Scientist: The target is a bacterial virulence factor domain-containing protein: MGSPSSAGARATASSSPRSPGSRSEGSRSPELTVISWRDIPAQVVGGSGRSATRVQLSERFQEAIDAAAMKAGLHGTDGYLGEWRRAALACGDDLAVAVSAEAERIEQTMTDDDLARLARAGGRENA

The starting binder is a nanobody, numbered sequentially along its chain: QVQLVESGGGVVQPGRSLRLSCAASGFTFRFYDMGWYRQAPGKQRELVAYIVPRSSYTRYADSVKGRFTISRDNSKNTMYLQMNSLKPEDTAVYYCARKFPGDDEFDYWGQGTQVTVSS

Here is the predicted structure of the unmutated complex.
Amino acid sequence: MGSPSSAGARATASSSPRSPGSRSEGSRSPELTVISWRDIPAQVVGGSGRSATRVQLSERFQEAIDAAAMKAGLHGTDGYLGEWRRAALACGDDLAVAVSAEAERIEQTMTDDDLARLARAGGRENA
Amino acid sequence: QVQLVESGGGVVQPGRSLRLSCAASGFTFRFYDMGWYRQAPGKQRELVAYIVPRSSYTRYADSVKGRFTISRDNSKNTMYLQMNSLKPEDTAVYYCARKFPGDDEFDYWGQGTQVTVSS
């Protein structure tokens, strides 16, 4: 069960196939996006464009990404840009709160040792 | 409030050099990808040079490779474009822009500085 949604965060994870006739429905629940370089997170975003809520993770994550890119031989190449990944996560209605909470969760769960291991593995969990 | 302020443009003869600066404020500059774009009259805006937060990756338009160098000084919240061996086709308004790492699009742009290369 990953995220422990409070009663108001997610009423139901998923229902039947996309509801027909949902006129203004984009997503059944609000979403945030975790942006990562390979498997190393960099920031959490809610919404889009200039009004998006964004939290950049602390500098140790960017340091790990730089080291991982160098280890992978992508430093100074277009291949570096091709390794950015986006993952959507369902969240509660208040995007600012949700983005901050997810950023804090990542900060608390990914230790400096985890980041060092990822960097030495070129940013890949399964290396 | 986010601000990006370009400076260093001017009128120069072919073969000469200019150095552009982009002073940034209102955000944590060292975390952002930055770019220089240019737009000549009647043309679409094009990427000239791109740099990541720690300068470990740069990218240039083919037309400027070997002549232009992008750099940044995160302690001064400033990005630079050294433009050597300038040609008339480099004439354009040059814009500074920022992008969140991993995003597809730049989300904030400066007002631009004019560079004119003519005899």

All structures and effects on binding here are computed, not measured.

What does V52Y+F100Q do? Binder V52 rests against target Y80, and F100 against target Q43 and R54.

Colleague: Predicted affinity falls sharply, and no reliable binding pose emerges. Tyrosine may crowd position 52, or position 100 may need its ring; this mutant cannot separate the two.

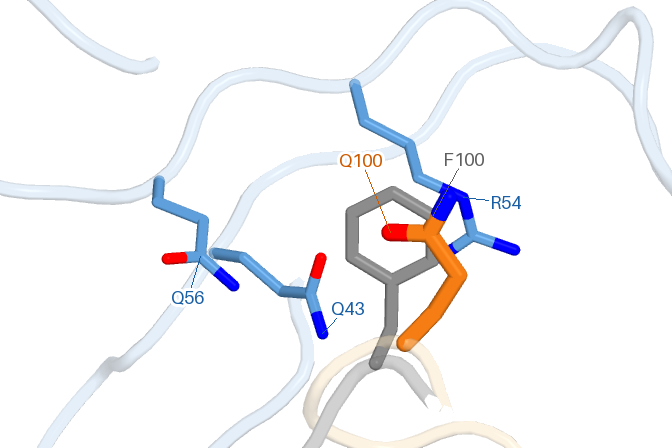
F100Q overlaid on the parent's pose, with the old side chain gray, the new one orange, and target Q43, R54 and Q56 blue. The close-ups each come from a single predicted structure, whose polar contacts are dashed; the description keeps to bonds found in a majority of the models.

Scientist: And R54Y+G102L? Binder R54 forms salt bridges with target E63 and D66, while the G102 backbone hydrogen-bonds to target R86.

Colleague: This mutant is predicted to bind far more weakly and cannot be placed with confidence. Lost charge pairing or added bulk at 102 could be responsible.

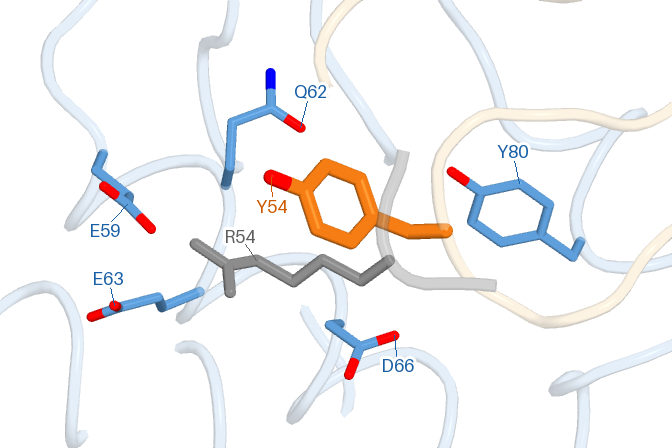
R54Y beside target E59, E63 and D66.

Scientist: What about S56I+Y57I in CDR2? S56 grazes target D66 and G76, and Y57 lies across target G76, T77, D78, Y80 and L81.

Colleague: The pair is predicted to boost binding, so this becomes the parent. In a shifted pose, I56 packs against target D66 and M70, and I57 against target H75 and Y80. Binder R59 reaches target L81, and binder D103 hydrogen-bonds to target Q43. Hydrophobic contact with methionine plausibly helps, though neither substitution is isolated here.

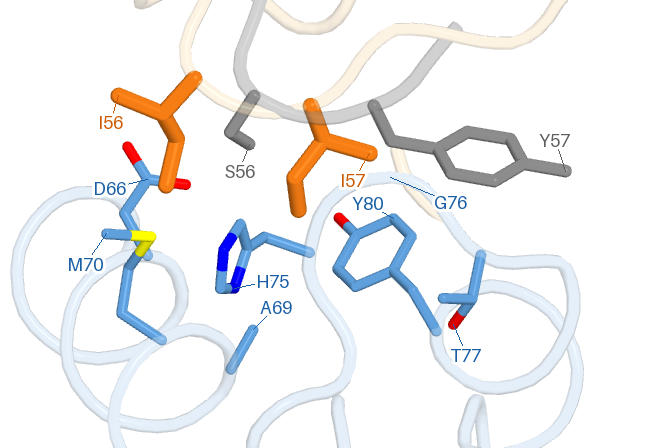
S56I+Y57I among target D66, M70, H75 and Y80.

Scientist: How does G102D fare, replacing the glycine whose backbone bonds to target R86?

Colleague: Predicted affinity drops steeply, leaving no trustworthy pose. An acid near arginine looks attractive, but the loop may depend on glycine's small size or unusual backbone angles.

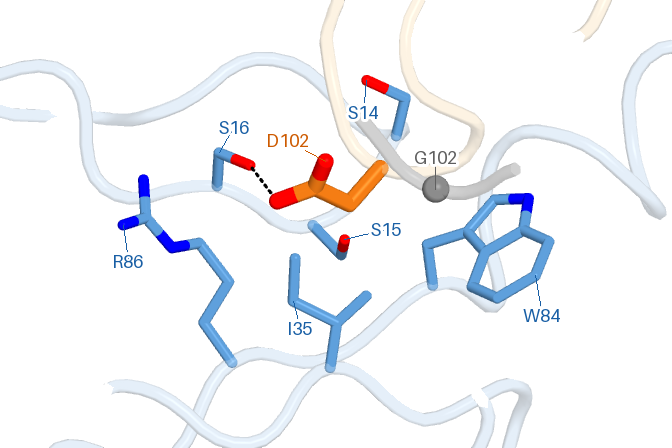
G102D near target I35, W84 and R86.

Scientist: And V52T+F100Y? V52 touches target Y80, and F100 now touches target Q43, R54 and Q56.

Colleague: Predicted affinity rises, and both substitutions carry forward. The pose shifts, but both positions keep their partners, so the contacts don't explain the gain. The added hydroxyls may suit polar surroundings while preserving shape.

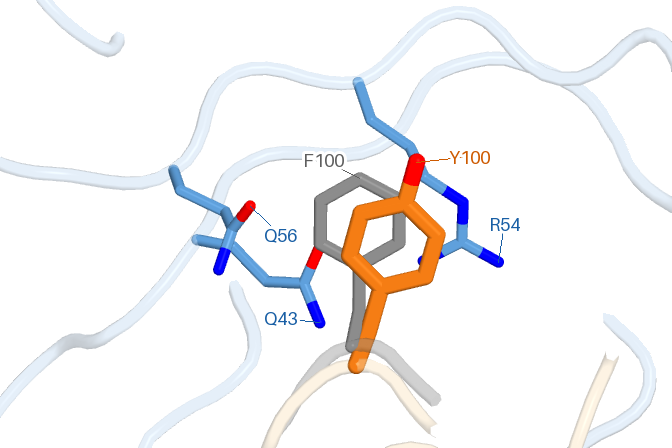
F100Y against target Q43, R54 and Q56.

Scientist: What happens with P53M+E105D? P53 contacts target Q62, and E105 has no consistent partner.

Colleague: They are predicted to diminish binding. M53 still meets target Q62, as binder R54 now does, but the pose moves. Binder Y100 loses target Q56, and binder D103 loses its bond to target Q43. Proline's rigidity may have been holding CDR2 in shape.

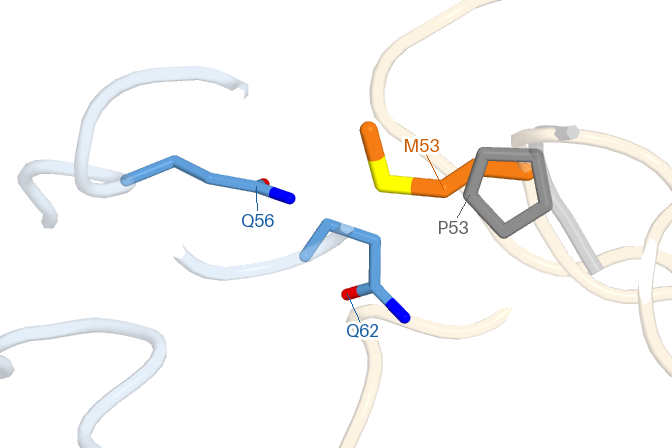
P53M near target Q56 and Q62.

Scientist: What about Y100L, replacing the ring that lies against target Q43, R54 and Q56?

Colleague: The mutant is predicted to bind more weakly. Leucine keeps the first two contacts but misses Q56. Binder F31 also loses its backbone bond to that glutamine, and binder R54 its salt bridge to target E59. A broad ring probably spans this patch better.

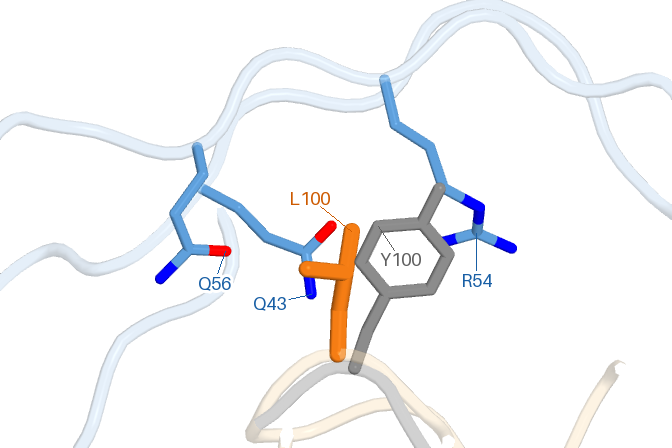
Y100L beside target Q43, R54 and Q56.

Scientist: And I57E+D103Y? I57 touches target H75 and Y80. D103 hydrogen-bonds to target Q43 and pairs with target R54 and R86.

Colleague: Predicted affinity plunges, with no dependable pose. Glutamate may be repelled by target D78, and tyrosine cannot replace aspartate's charge beside two arginines. Either could account for it.

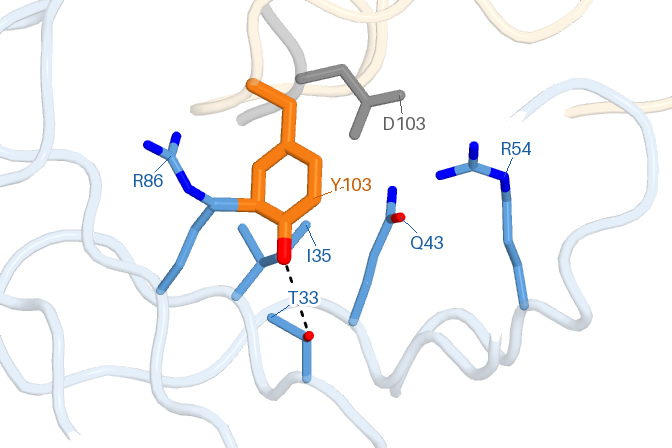
D103Y near target Q43, R54 and R86.

Scientist: What does the reversion I57Y do, given isoleucine's contacts with target H75 and Y80?

Colleague: It is predicted to boost binding and gives the new parent. Tyrosine again covers target G76, T77, D78, Y80 and L81, and hydrogen-bonds to D78, which loses its salt bridge with binder R59. Binder I56 gains a backbone bond with target G76. The wider coverage likely helps, and suggests that S56I drove the earlier paired gain.

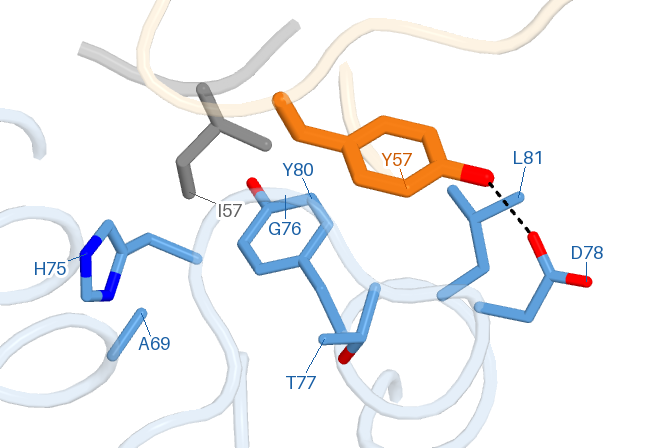
I57Y along target G76, T77, D78, Y80 and L81.

Scientist: How about Y100I+G102N? Y100 sits on target Q43, R54 and Q56, while G102 now only brushes target I35, W84 and R86.

Colleague: Binding is predicted to be much weaker, and no convincing pose appears. Both the ring and the glycine are gone, and earlier mutants suggest each loss matters.

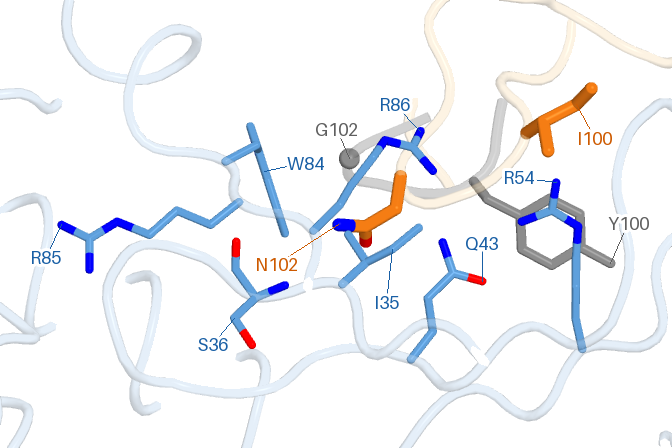
Y100I+G102N overlaid on the parent's pose, near target Q43, R54, W84 and R86.

Scientist: And G102F alone, where glycine makes that light contact with target I35, W84 and R86?

Colleague: Predicted affinity falls a long way. Phenylalanine packs against all three, but the pose shifts, and binder F31 and Y32 lose their hydrogen bonds to target Q56. Filling this space seems to pull CDR1 out of position.

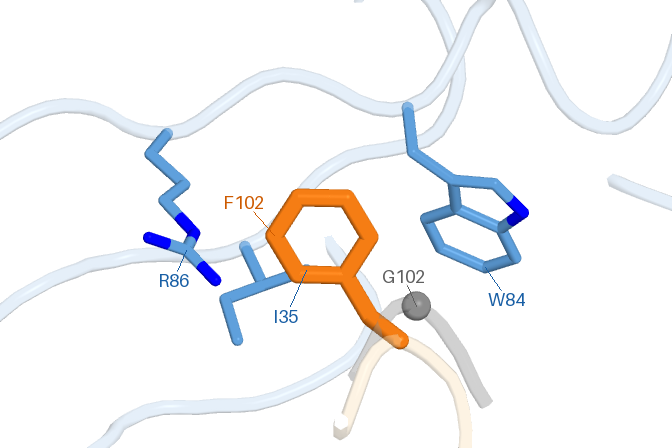
G102F against target I35, W84 and R86.

Scientist: What about Y57F+G102F? Alongside that same glycine, it replaces the tyrosine that covers the patch around target Y80 and bonds to target D78.

Colleague: The pair is predicted to diminish binding greatly. F57 keeps target T77, Y80 and L81 but loses G76 and D78. F102 touches target I35 and makes a backbone bond to target R86, yet both CDR1 bonds to target Q56 vanish again. G102F may be enough to explain this, so the hydroxyl's value is uncertain.

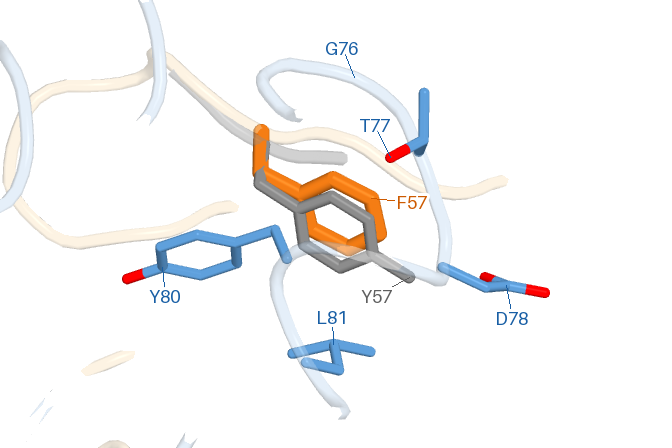
Y57F beside target D78, Y80 and L81.

Scientist: And P101R+E105L? P101 rests on target W84, with a backbone bond to target Q43. E105 still has no regular contact.

Colleague: Predicted affinity falls. R101 keeps those contacts and adds hydrogen bonds to target Q56, Q62 and Y80, plus a salt bridge to target D66. L105 reaches target G49 and R50. However, binder Y32 loses its bond to target Q56, and binder Y50 and R54 lose packing against target L81 and E59, respectively. The gains may not repay those losses and a more flexible loop.

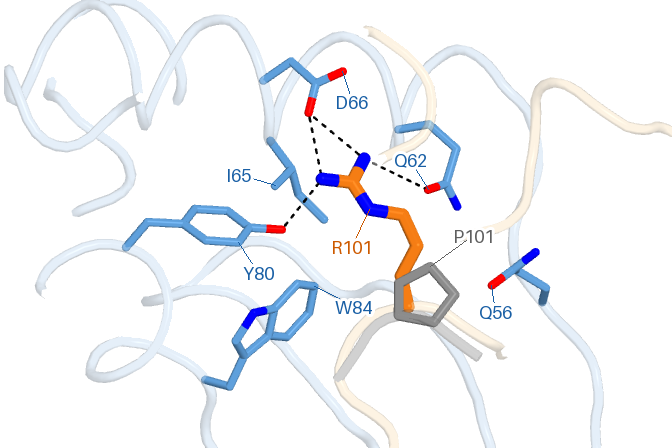
P101R among target Q56, Q62, D66, Y80 and W84.

Scientist: What does R30Y+Y100L do? R30 forms a salt bridge with target E59, and Y100 covers target Q43, R54 and Q56.

Colleague: This mutant is predicted to bind far more weakly. Y30 merely rests against target E59. L100 keeps all three partners, and binder D104 pairs with target R86, but the CDR1 bonds to target Q56 disappear. Leucine alone was unfavorable in an earlier parent, and losing the charge at 30 may compound that.

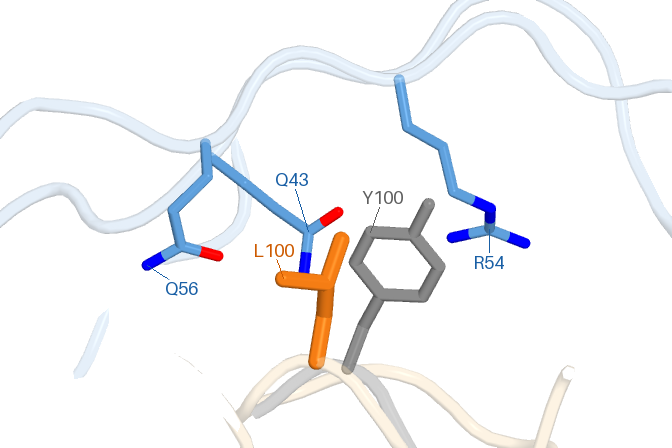
Y100L with target Q43, R54 and Q56.

Scientist: And Y100K, at that same patch of target Q43, R54 and Q56?

Colleague: Predicted affinity falls heavily, without a credible pose. Lysine lacks the flat ring and is probably repelled by target R54.

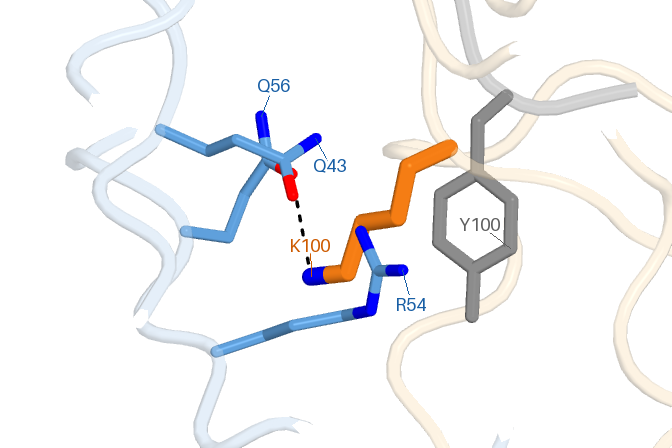
Y100K near target Q43, R54 and Q56.

Scientist: Which design comes out best overall?

Colleague: The one carrying V52T+S56I+F100Y, with Y57 restored. It is predicted to bind far more tightly than the start, with a confidently modelled interface: QVQLVESGGGVVQPGRSLRLSCAASGFTFRFYDMGWYRQAPGKQRELVAYITPRSIYTRYADSVKGRFTISRDNSKNTMYLQMNSLKPEDTAVYYCARKYPGDDEFDYWGQGTQVTVSS

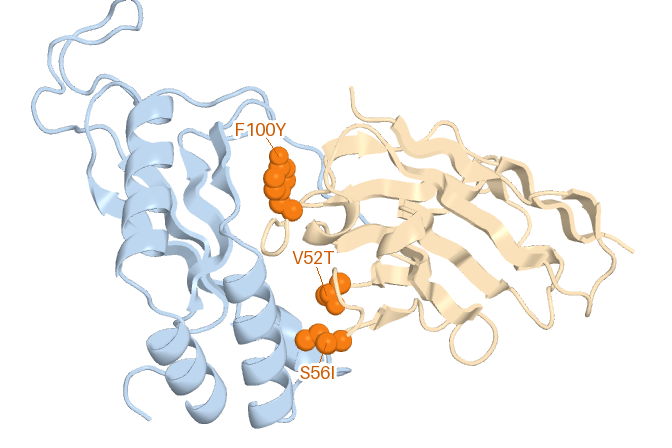
The final complex, with the target pale blue, the binder pale orange, and side chains that differ from the start as orange spheres.

Scientist: So what does this target want from a binder?

Colleague: The predictions favor two aromatic anchors: tyrosine at 57 across target G76, T77, D78, Y80 and L81, and a ring at 100 against target Q43, R54 and Q56. They also favor hydrophobic I56 beside target M70 and compact T52 beside target Y80, though both arrived in pairs.

The preferred design matches charges, with binder R30 and R54 facing the acidic patch of target E59, E63 and D66, and binder D103 facing target R54. It also preserves the CDR1 hydrogen bonds to target Q56.

Above all, the predictions argue against replacing binder G102 or giving up the ring at 100. On the weaker evidence of paired substitutions, they also discourage removing those charges or binder P53 and P101. Extra contacts appear to be of little use when they unsettle existing ones.